# Mutating a minibinder against an exosome subunit

The target is an exosome subunit from Methanopyri.

Target sequence: MSRVPVNRITARVIAHATEDETKVMKALRTVLGDVLDEDDVNIEFMYAEGHHGNPITIIQVDLDKNKHLRKVLEHWEKNLPEEEREHMWEDIERRIDDKGNLYLRFDKQRAYMGELRLSEADDVIRVKVNLESYPASREGGMRTLKKLDAFSSEG

Starting binder: MSPEEFVEELLSIARDARDDISGLVEIIKLLKERPGVVESVEKLLEDKRDEYRKEKGPGPEQDDVDEILHLFRAFFDGDPGRSLLPDQ

Modelled complex:
């Protein structure tokens, strides 16, 4: 069994009081793919209350099993448009931290409509990808990222 | 507690929340408990966001600031005016 060079993928999103949580989950499924249909995937719901008593729901998916990580990477390889890959690479220095984590934001409304689009807005689906490197570092994470077909760009 | 000290507390929680979403719930709880300094803290965070955009590209630290500001809007607006998912 081939191991992917990714240790962990987490995704999180806020469902506002006025939003349909089912639609927010559909947007999340666009971002992560059909891995969310697996019965051993952990989806965590955290609830809070705003100033007016309005419910705020925070949803997180946390993936660390090779089979799940592979499905997400294959989903991105198939569905992340070339233009969005180019956008990621243009800003890459801002998206990787000193431990080799890649940070991406996806447009929540576009994801509900089935579109993978990177966004600089704040009401987004936030994704963290822990890229394998030894020792964990920005440079090591960058080398690993360059090996991933999911994010390859023909320019 | 000063607004600056509260900003430091929120940023510390957000950094830890990168791995554990319970920190985001704690931020919302703190906003509810400390209404007297919230406006000052929001302005300080907006200034920090603007600084990150001018001097350095966004990084995980700017992402933390953006996330806290998003929680402020969710907390105060209730309906952010972006009923985000149209009914199909």
């Amino acid at each position: 069994m081939s191991r992917v060079p990714v240790n962990r993928i987490t995704a999180r999103v806020i469902a506002h009081a006025t939003e349909d949580e089912t639609k927010v989950m559909k947007a999340l499924r666009t971002v992560l793919g059909d891995v969310l249909d697996e019965d051993d995937v952990n989806i965590e719901f955290m609830y809070a209350e705003g100033h007016h008593g309005n419910p705020i729901t925070i949803i997180q998916v946390d993936l660390d099993k090779n089979k799940h990580l592979r499905k997400v990477l294959e989903h991105w390889e198939k569905n992340l448009p070339e233009e969005e890959r180019e956008h990621m690479w243009e800003d890459i220095e801002r998206r990787i931290d000193d431990k080799g984590n890649l940070y991406l934001r996806f447009d929540k409304q576009r994801a509900y409509m089935g579109e993978l689009r990177l966004s600089e807005a704040d009401d987004v689906i936030r994704v963290k990808v822990n890229l394998e490197s030894y020792p964990a570092s920005r440079e090591g994470g960058m080398r690993t990222l360059k090996k991933l077909d999911a994010f390859s760009s023909e320019g | 507690m000063s607004p600056e000290e509260f900003v430091e507390e929120l940023l510390s929680i957000a950094r830890d929340a990168r791995d554990d979403i319970s920190g985001l719930v704690e931020i919302i709880k703190l906003l509810k408990e400390r209404p007297g300094v919230v406006e000052s803290v929001e302005k300080l965070l907006e200034d920090k966001r603007d600084e990150y955009r001018k001097e350095k590209g966004p990084g995980p630290e700017q992402d933390d600031v953006d996330e806290i500001l998003h929680l402020f809007r969710a907390f105060f607006d209730g309906d952010p005016g972006r009923s985000l998912l149209p009914d199909q």

All structures here are computed, so every effect on binding is a prediction rather than a measurement.

## 1. Glycine 57 to glutamate, histidine 70 to asparagine

Mutating glycine 57 to glutamate and histidine 70 to asparagine is predicted to compromise binding severely. The binder's His70 lies against the target's Ile14, Asp122 and Asp123 and hydrogen-bonds to His16 and Asp123. Asparagine stays beside the aspartates but loses Ile14 and those bonds, while Glu57 finds no steady partner. Either mutation could be responsible, and the starting binder remains the working design.

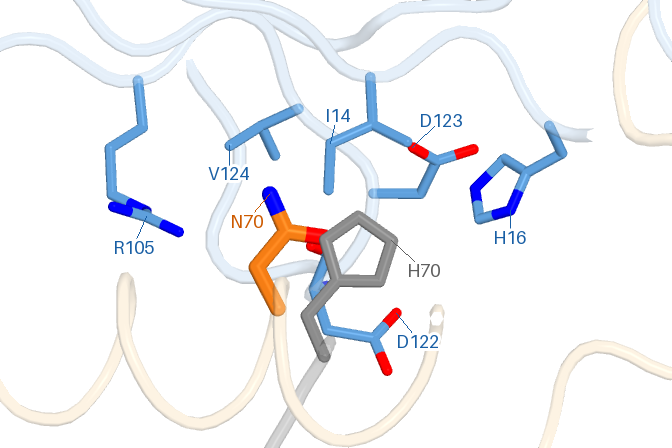
Histidine 70 to asparagine near the target's Ile14, His16, Asp122 and Asp123, with the old side chain gray, the new one orange and target residues blue. Throughout, dashed lines are the polar contacts of just the one model drawn; the text goes by what most predictions agree on, which may be fewer bonds.

## 2. Isoleucine 28 to valine

Once isoleucine 28 is changed to valine, the predicted interaction is strengthened. Both side chains, on the binder's second helix, rest on the target's Ala48 and Ile56, so the local contacts do not explain the gain. A smaller group may let the helix settle closer, since the binder's Ser22 now meets the target's Met46. Val28 joins the working design.

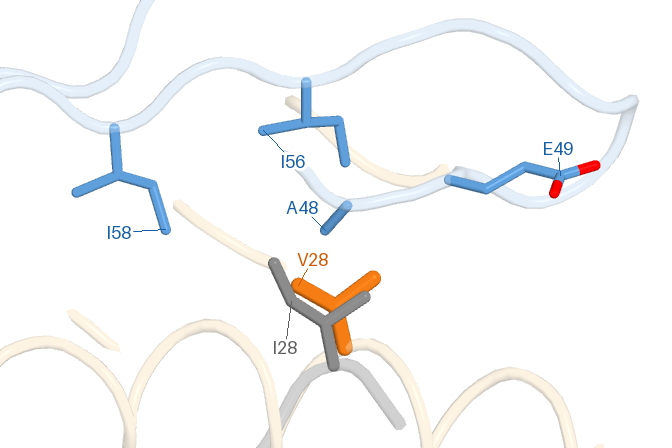
Isoleucine 28 to valine, with the target's Ala48, Ile56 and Ile58.

## 3. Lysine 32 to glycine, aspartate 77 to glycine

Carrying lysine 32 to glycine and aspartate 77 to glycine, the modeled complex appears far less stable than the working design. The binder's Lys32 loses its salt bridge to the target's Glu49 and its hydrogen bond to the Gly50 backbone. Gly77 gives up the aspartate's bonds to the target's Ala17 and Thr18, and the binder shifts position. This trial cannot separate the two losses.

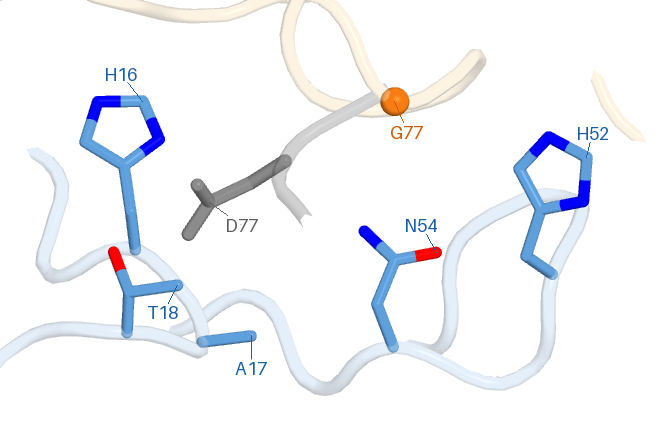
Aspartate 77 to glycine, with the target's His16, Ala17, Thr18 and His52.

## 4. Aspartate 19 to threonine, leucine 85 to proline

With aspartate 19 to threonine and leucine 85 to proline, the binder's hold is expected to loosen. Neutral threonine cannot keep the salt bridge to the target's Lys128. Pro85 gains a backbone hydrogen bond to the target's Lys23, where leucine had no steady contact, but the binder moves and its Leu24 leaves the target's Ile58. The lost charge pair is a plausible cause, though unproven.

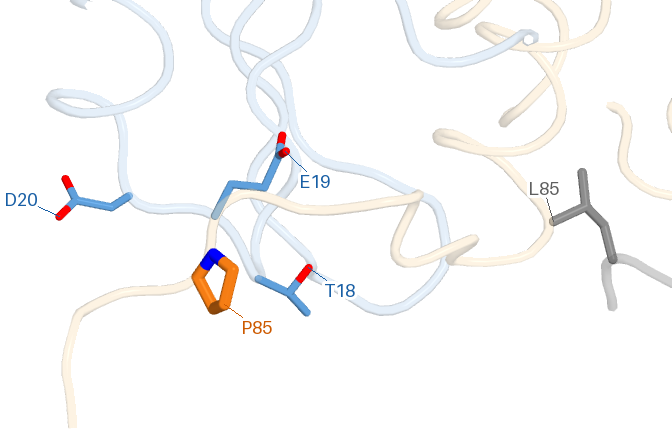
Leucine 85 to proline near the target's Thr18, Glu19 and Asp20, with the old binder laid onto the new pose.

## 5. Lysine 56 to tryptophan, arginine 73 to asparagine

Changing lysine 56 to tryptophan and arginine 73 to asparagine appears neutral in the model. Trp56 makes a backbone hydrogen bond to the target's Arg94, which lysine only grazed. Asn73 forfeits the arginine's salt bridges to the target's Asp122 and Asp123. Either those bridges are worth little or the changes offset each other, and neither mutation is kept.

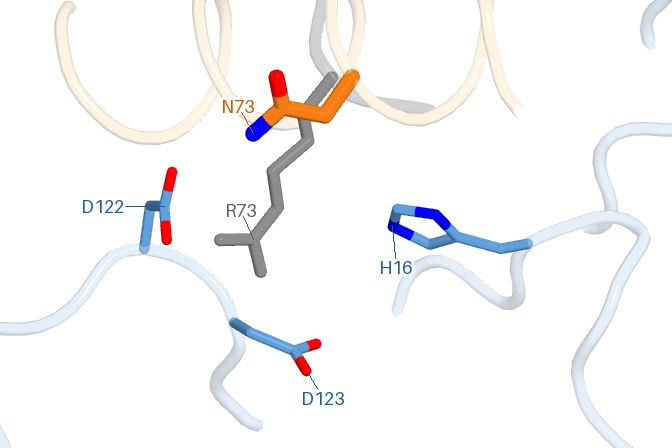
Arginine 73 to asparagine, with the target's His16, Asp122 and Asp123.

## 6. Phenylalanine 75 to isoleucine

Once phenylalanine 75 becomes isoleucine, the computed interaction is badly undermined. The binder's ring, near the end of its fourth helix, lies across the target's Gly50 and His51. Isoleucine keeps the backbone bond to His51 but leans on the target's Ile56 instead, and the binder is displaced. A glycine leaves backbone exposed, and a flat ring probably covers it better than a branched chain can.

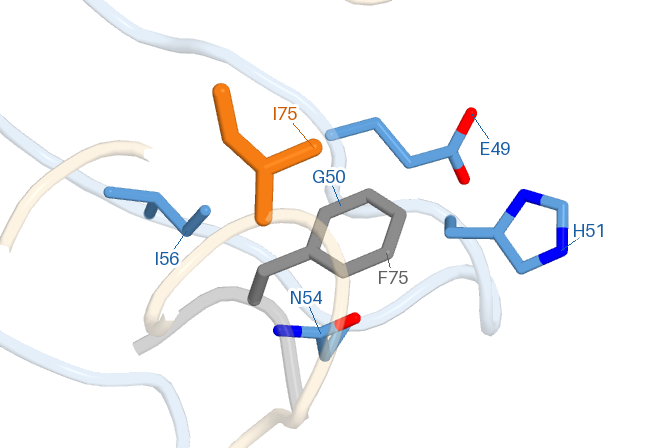
Phenylalanine 75 to isoleucine, with the target's Gly50, His51 and Ile56.

## 7. Arginine 73 to tyrosine, proline 86 to isoleucine

Carrying arginine 73 to tyrosine and proline 86 to isoleucine, the complex is predicted to be about as stable as the working design. Tyr73 rests against the target's Asp122 without the arginine's salt bridges. Ile86 adds a backbone bond to the target's Lys23, where proline had no lasting contact. The charge at binder position 73 again looks dispensable, but nothing is carried forward.

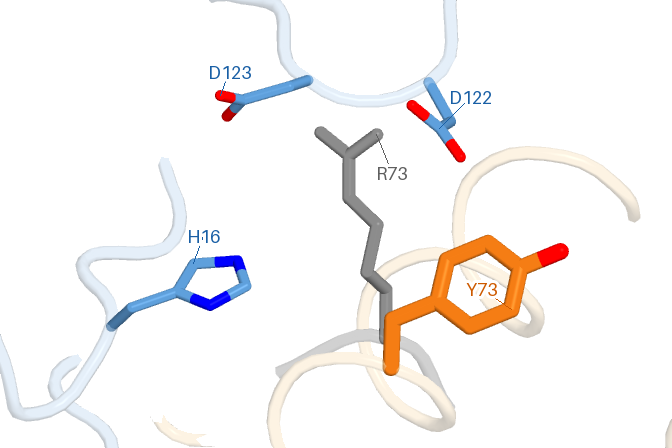
Arginine 73 to tyrosine, with the target's His16, Asp122 and Asp123.

## 8. Lysine 32 to alanine

With lysine 32 to alanine alone, the predicted hold loosens sharply. Alanine reaches neither Glu49 nor Gly50 of the target. The binder shifts, its Val28 coming off the target's Ile56 and its Ala17 losing a backbone bond to the target's Arg12. Cutting this side chain to a stub seems to unsettle the whole pose, which could also account for trial 3.

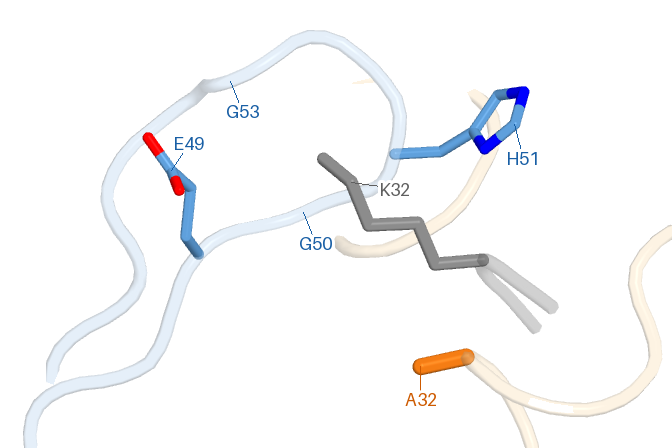
Lysine 32 to alanine, with the target's Glu49, Gly50 and His51.

## 9. Glutamate 67 to tyrosine

Mutating glutamate 67 to tyrosine appears to compromise modeled binding severely. The binder's glutamate forms a salt bridge with the target's Arg12 and lies against Arg126. Tyrosine contacts the target's Arg12 and Ile14 but brings no charge, and the binder changes position. A site flanked by arginines probably needs an acid more than added bulk.

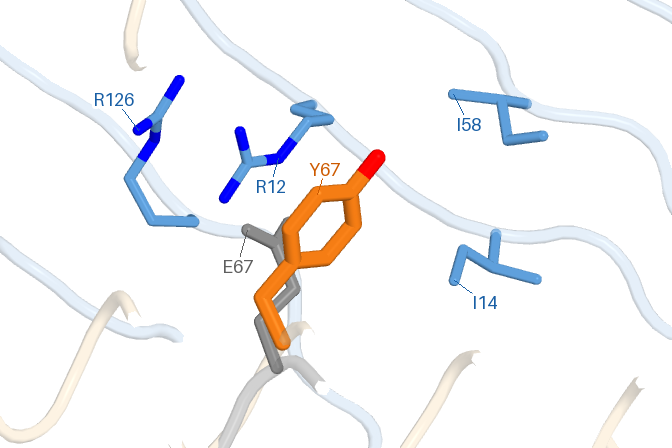
Glutamate 67 to tyrosine, with the target's Arg12, Ile14 and Arg126.

## 10. Histidine 70 to valine, aspartate 77 to glycine

Once histidine 70 to valine and aspartate 77 to glycine are made, the predicted interaction is roughly preserved, despite a shift in pose. Val70 loses the histidine's hydrogen bonds but still touches the target's Ile14, Asp122 and Asp123, and Gly77 drops the bonds around the target's Thr18. Those polar contacts seem expendable. Covering Ile14, which asparagine failed to do in trial 1, may matter more. The working design is unchanged.

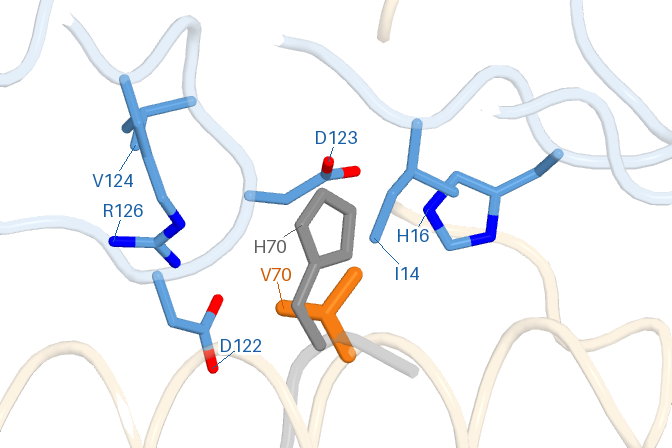
Histidine 70 to valine, with the target's Ile14, His16, Asp122 and Asp123.

## 11. Proline 60 to phenylalanine, aspartate 63 to leucine

Carrying proline 60 to phenylalanine and aspartate 63 to leucine, the computed complex appears much less stable. Early in the binder's fourth helix, Pro60 sits on the target's Tyr103 and Asp63 pairs with the target's Arg105. Neither replacement makes a steady contact. Both a close fit and a charge pair disappear, so the blame cannot be divided.

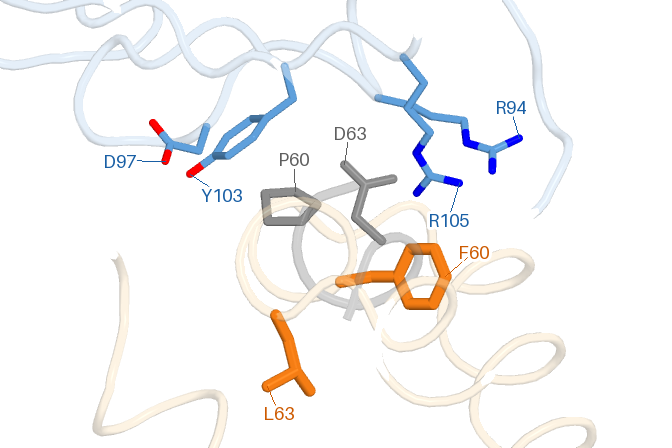
Proline 60 to phenylalanine and aspartate 63 to leucine, with the target's Asp97, Tyr103 and Arg105.

## 12. Isoleucine 21 to proline, glycine 59 to leucine

With isoleucine 21 to proline and glycine 59 to leucine, the binder's hold is expected to tighten. Pro21 keeps the isoleucine's contacts with the target's Met46 and Gln60, though not Arg12. Leu59 retains the glycine's backbone bond to the target's Arg94 and adds side-chain packing against Arg94, Arg95 and Tyr103. That new surface is the likelier source of the gain, but neither mutation is tested alone. Both enter the working design.

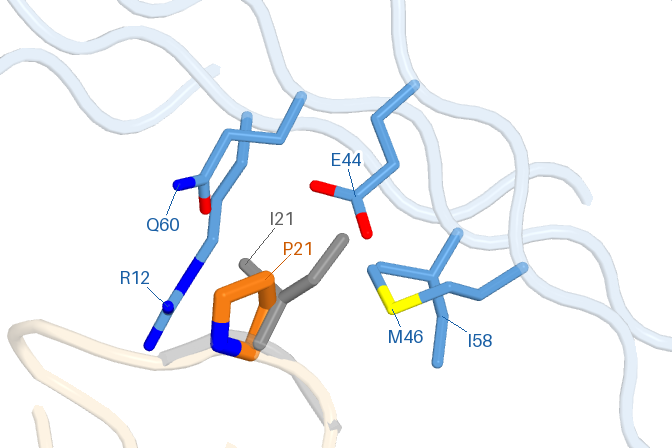
Isoleucine 21 to proline, with the target's Arg12, Met46 and Gln60.

## 13. Arginine 73 to histidine, aspartate 77 to asparagine

Changing arginine 73 to histidine and aspartate 77 to asparagine is predicted to be neutral. His73 only brushes the target's Asp122, the arginine's salt-bridge partner. Asn77 trades contacts with the target's His16 and Thr18 for a backbone bond to Asn54. Both positions look tolerant, and the working design stands.

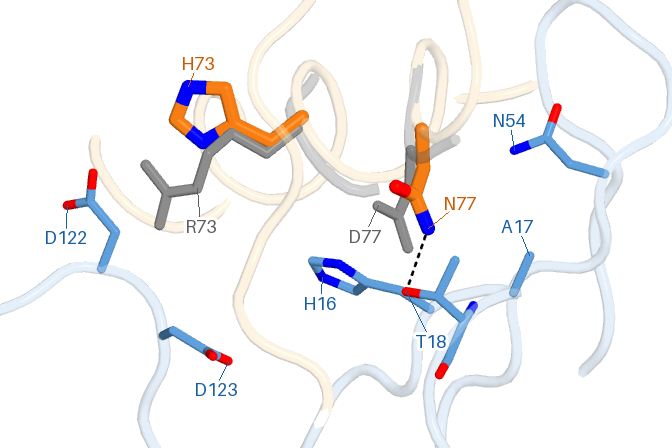
Aspartate 77 to asparagine and arginine 73 to histidine, with the target's His16, Thr18, Asn54 and Asp122.

## 14. Proline 86 to lysine

Once proline 86 becomes lysine, the modeled interaction is essentially preserved. Like isoleucine before it, lysine makes a backbone bond to the target's Lys23, where proline had no steady contact. The binder's tail apparently gains little from that bond, and the mutation is not adopted.

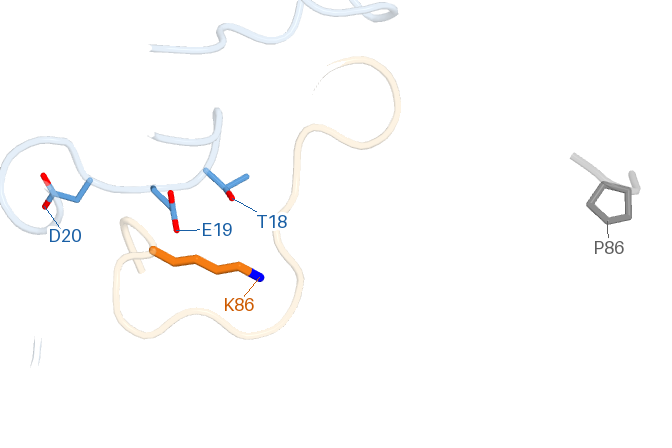
Proline 86 to lysine near the target's Thr18, Glu19 and Asp20, with the old binder laid onto the new pose.

## 15. Lysine 32 to tyrosine, phenylalanine 75 to tyrosine

Carrying lysine 32 to tyrosine and phenylalanine 75 to tyrosine, the predicted complex appears about as stable as the working design, which stays. Tyr75 keeps a ring over the target's Gly50 and His51, consistent with an aromatic preference. Tyr32 loses the lysine's bond to the target's Gly50 and has no steady contact, so contacts do not explain why it is tolerated when alanine was not. Size may matter, or the background: in this working design Lys32 already lacks its salt bridge.

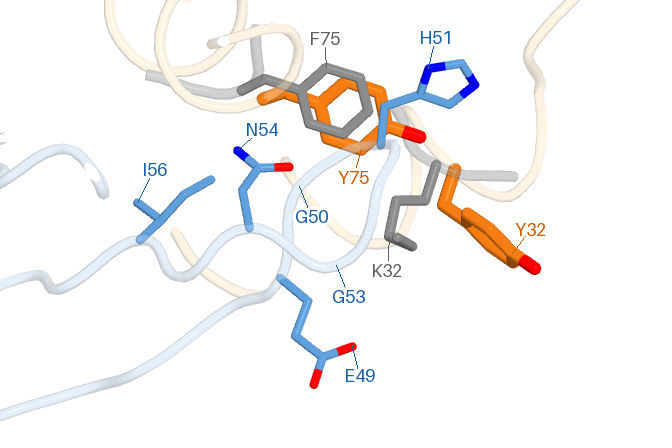
Phenylalanine 75 to tyrosine and lysine 32 to tyrosine, with the target's Glu49, Gly50 and His51.

## 16. Proline 21 to aspartate, aspartate 66 to valine

With proline 21 to aspartate and aspartate 66 to valine, the computed hold loosens greatly. Asp21 still touches the target's Met46 and gains a hydrogen bond to Gln60, but it brings negative charge close to Glu44. Val66 abandons the salt bridge with the target's Arg105 and leans on Asp122. Both changes look electrostatically unfavorable, and either could dominate.

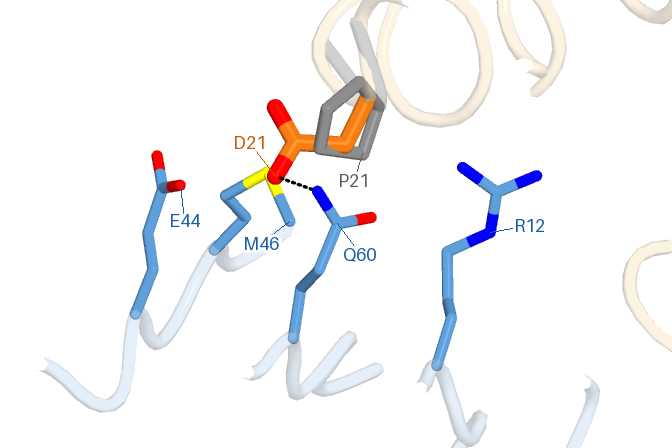
Proline 21 to aspartate, with the target's Glu44, Met46 and Gln60.

## 17. Lysine 32 to asparagine

Mutating lysine 32 to asparagine appears neutral for predicted binding. Asparagine hydrogen-bonds to the backbone of the target's Glu49, where lysine bonded to that of Gly50. In this background, binder position 32 seems not to need a positive charge. The working design keeps lysine.

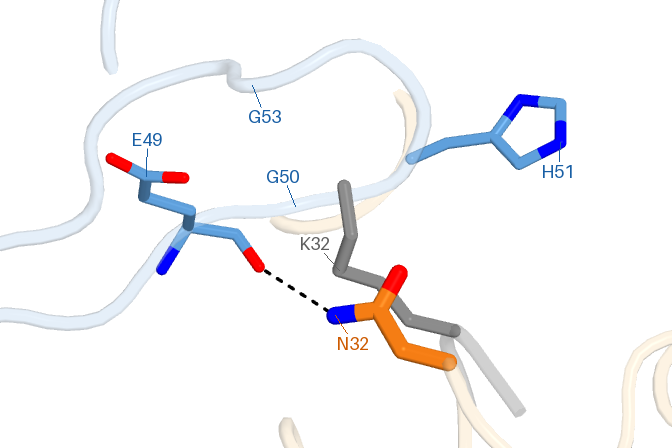
Lysine 32 to asparagine, with the target's Glu49, Gly50 and His51.

## 18. Leucine 24 to tryptophan, proline 60 to methionine

Once leucine 24 to tryptophan and proline 60 to methionine are made, the predicted interaction is undermined. Trp24 keeps the leucine's contact with the target's Arg12 but loses Ile58, and the binder's Ala17 loses its backbone bond to Arg12. Met60 stays on the target's Tyr103 and also reaches Asp97. The indole may be too bulky, though losing the helix-starting proline could also contribute.

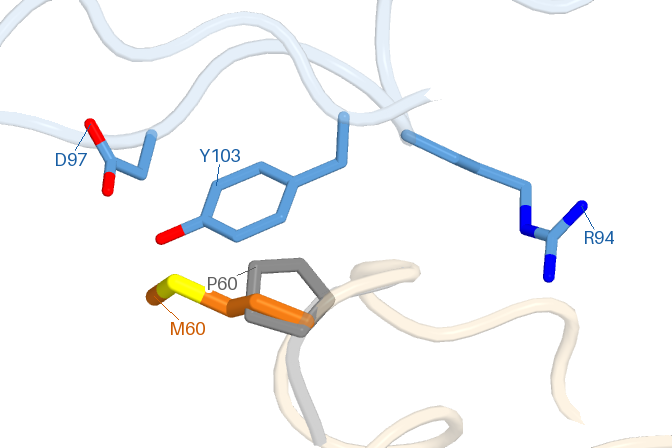
Proline 60 to methionine, with the target's Arg94, Asp97 and Tyr103.

## What this target wants from a binder

The best design comes from trial 12 and carries isoleucine 21 to proline, isoleucine 28 to valine and glycine 59 to leucine. It is predicted to bind better than the starting binder, through a confidently modeled interface.

Final binder: MSPEEFVEELLSIARDARDDPSGLVEIVKLLKERPGVVESVEKLLEDKRDEYRKEKGPLPEQDDVDEILHLFRAFFDGDPGRSLLPDQ

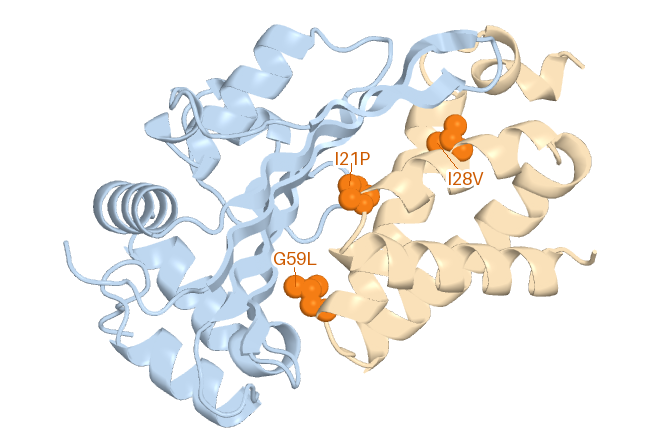
The final complex, with the target pale blue, the binder pale orange and the side chains that differ from the start as orange spheres.

The predictions favor modest nonpolar side chains at binder positions 21, 24 and 28, over the target's Met46, Ile58, Ala48 and Ile56. They favor Leu59 and Pro60 against the target's Tyr103, a residue at 70 that covers the target's Ile14, and an aromatic ring at 75 over the target's Gly50 and His51. Acids at binder positions 63, 66 and 67 suit the target's Arg12, Arg105 and Arg126, as Asp19 suits its Lys128. Of these preferences, only those at 28, 67 and 75 rest on single mutations.

Binder positions 73, 77 and 86 look permissive, and 32 accepts lysine, asparagine or tyrosine in the final background. The predictions argue against a very small residue at 32, a branched chain in place of the ring at 75 and removal of the acids facing the arginines. More tentatively, they disfavor a bulky ring at 24 and negative charge beside the target's Glu44.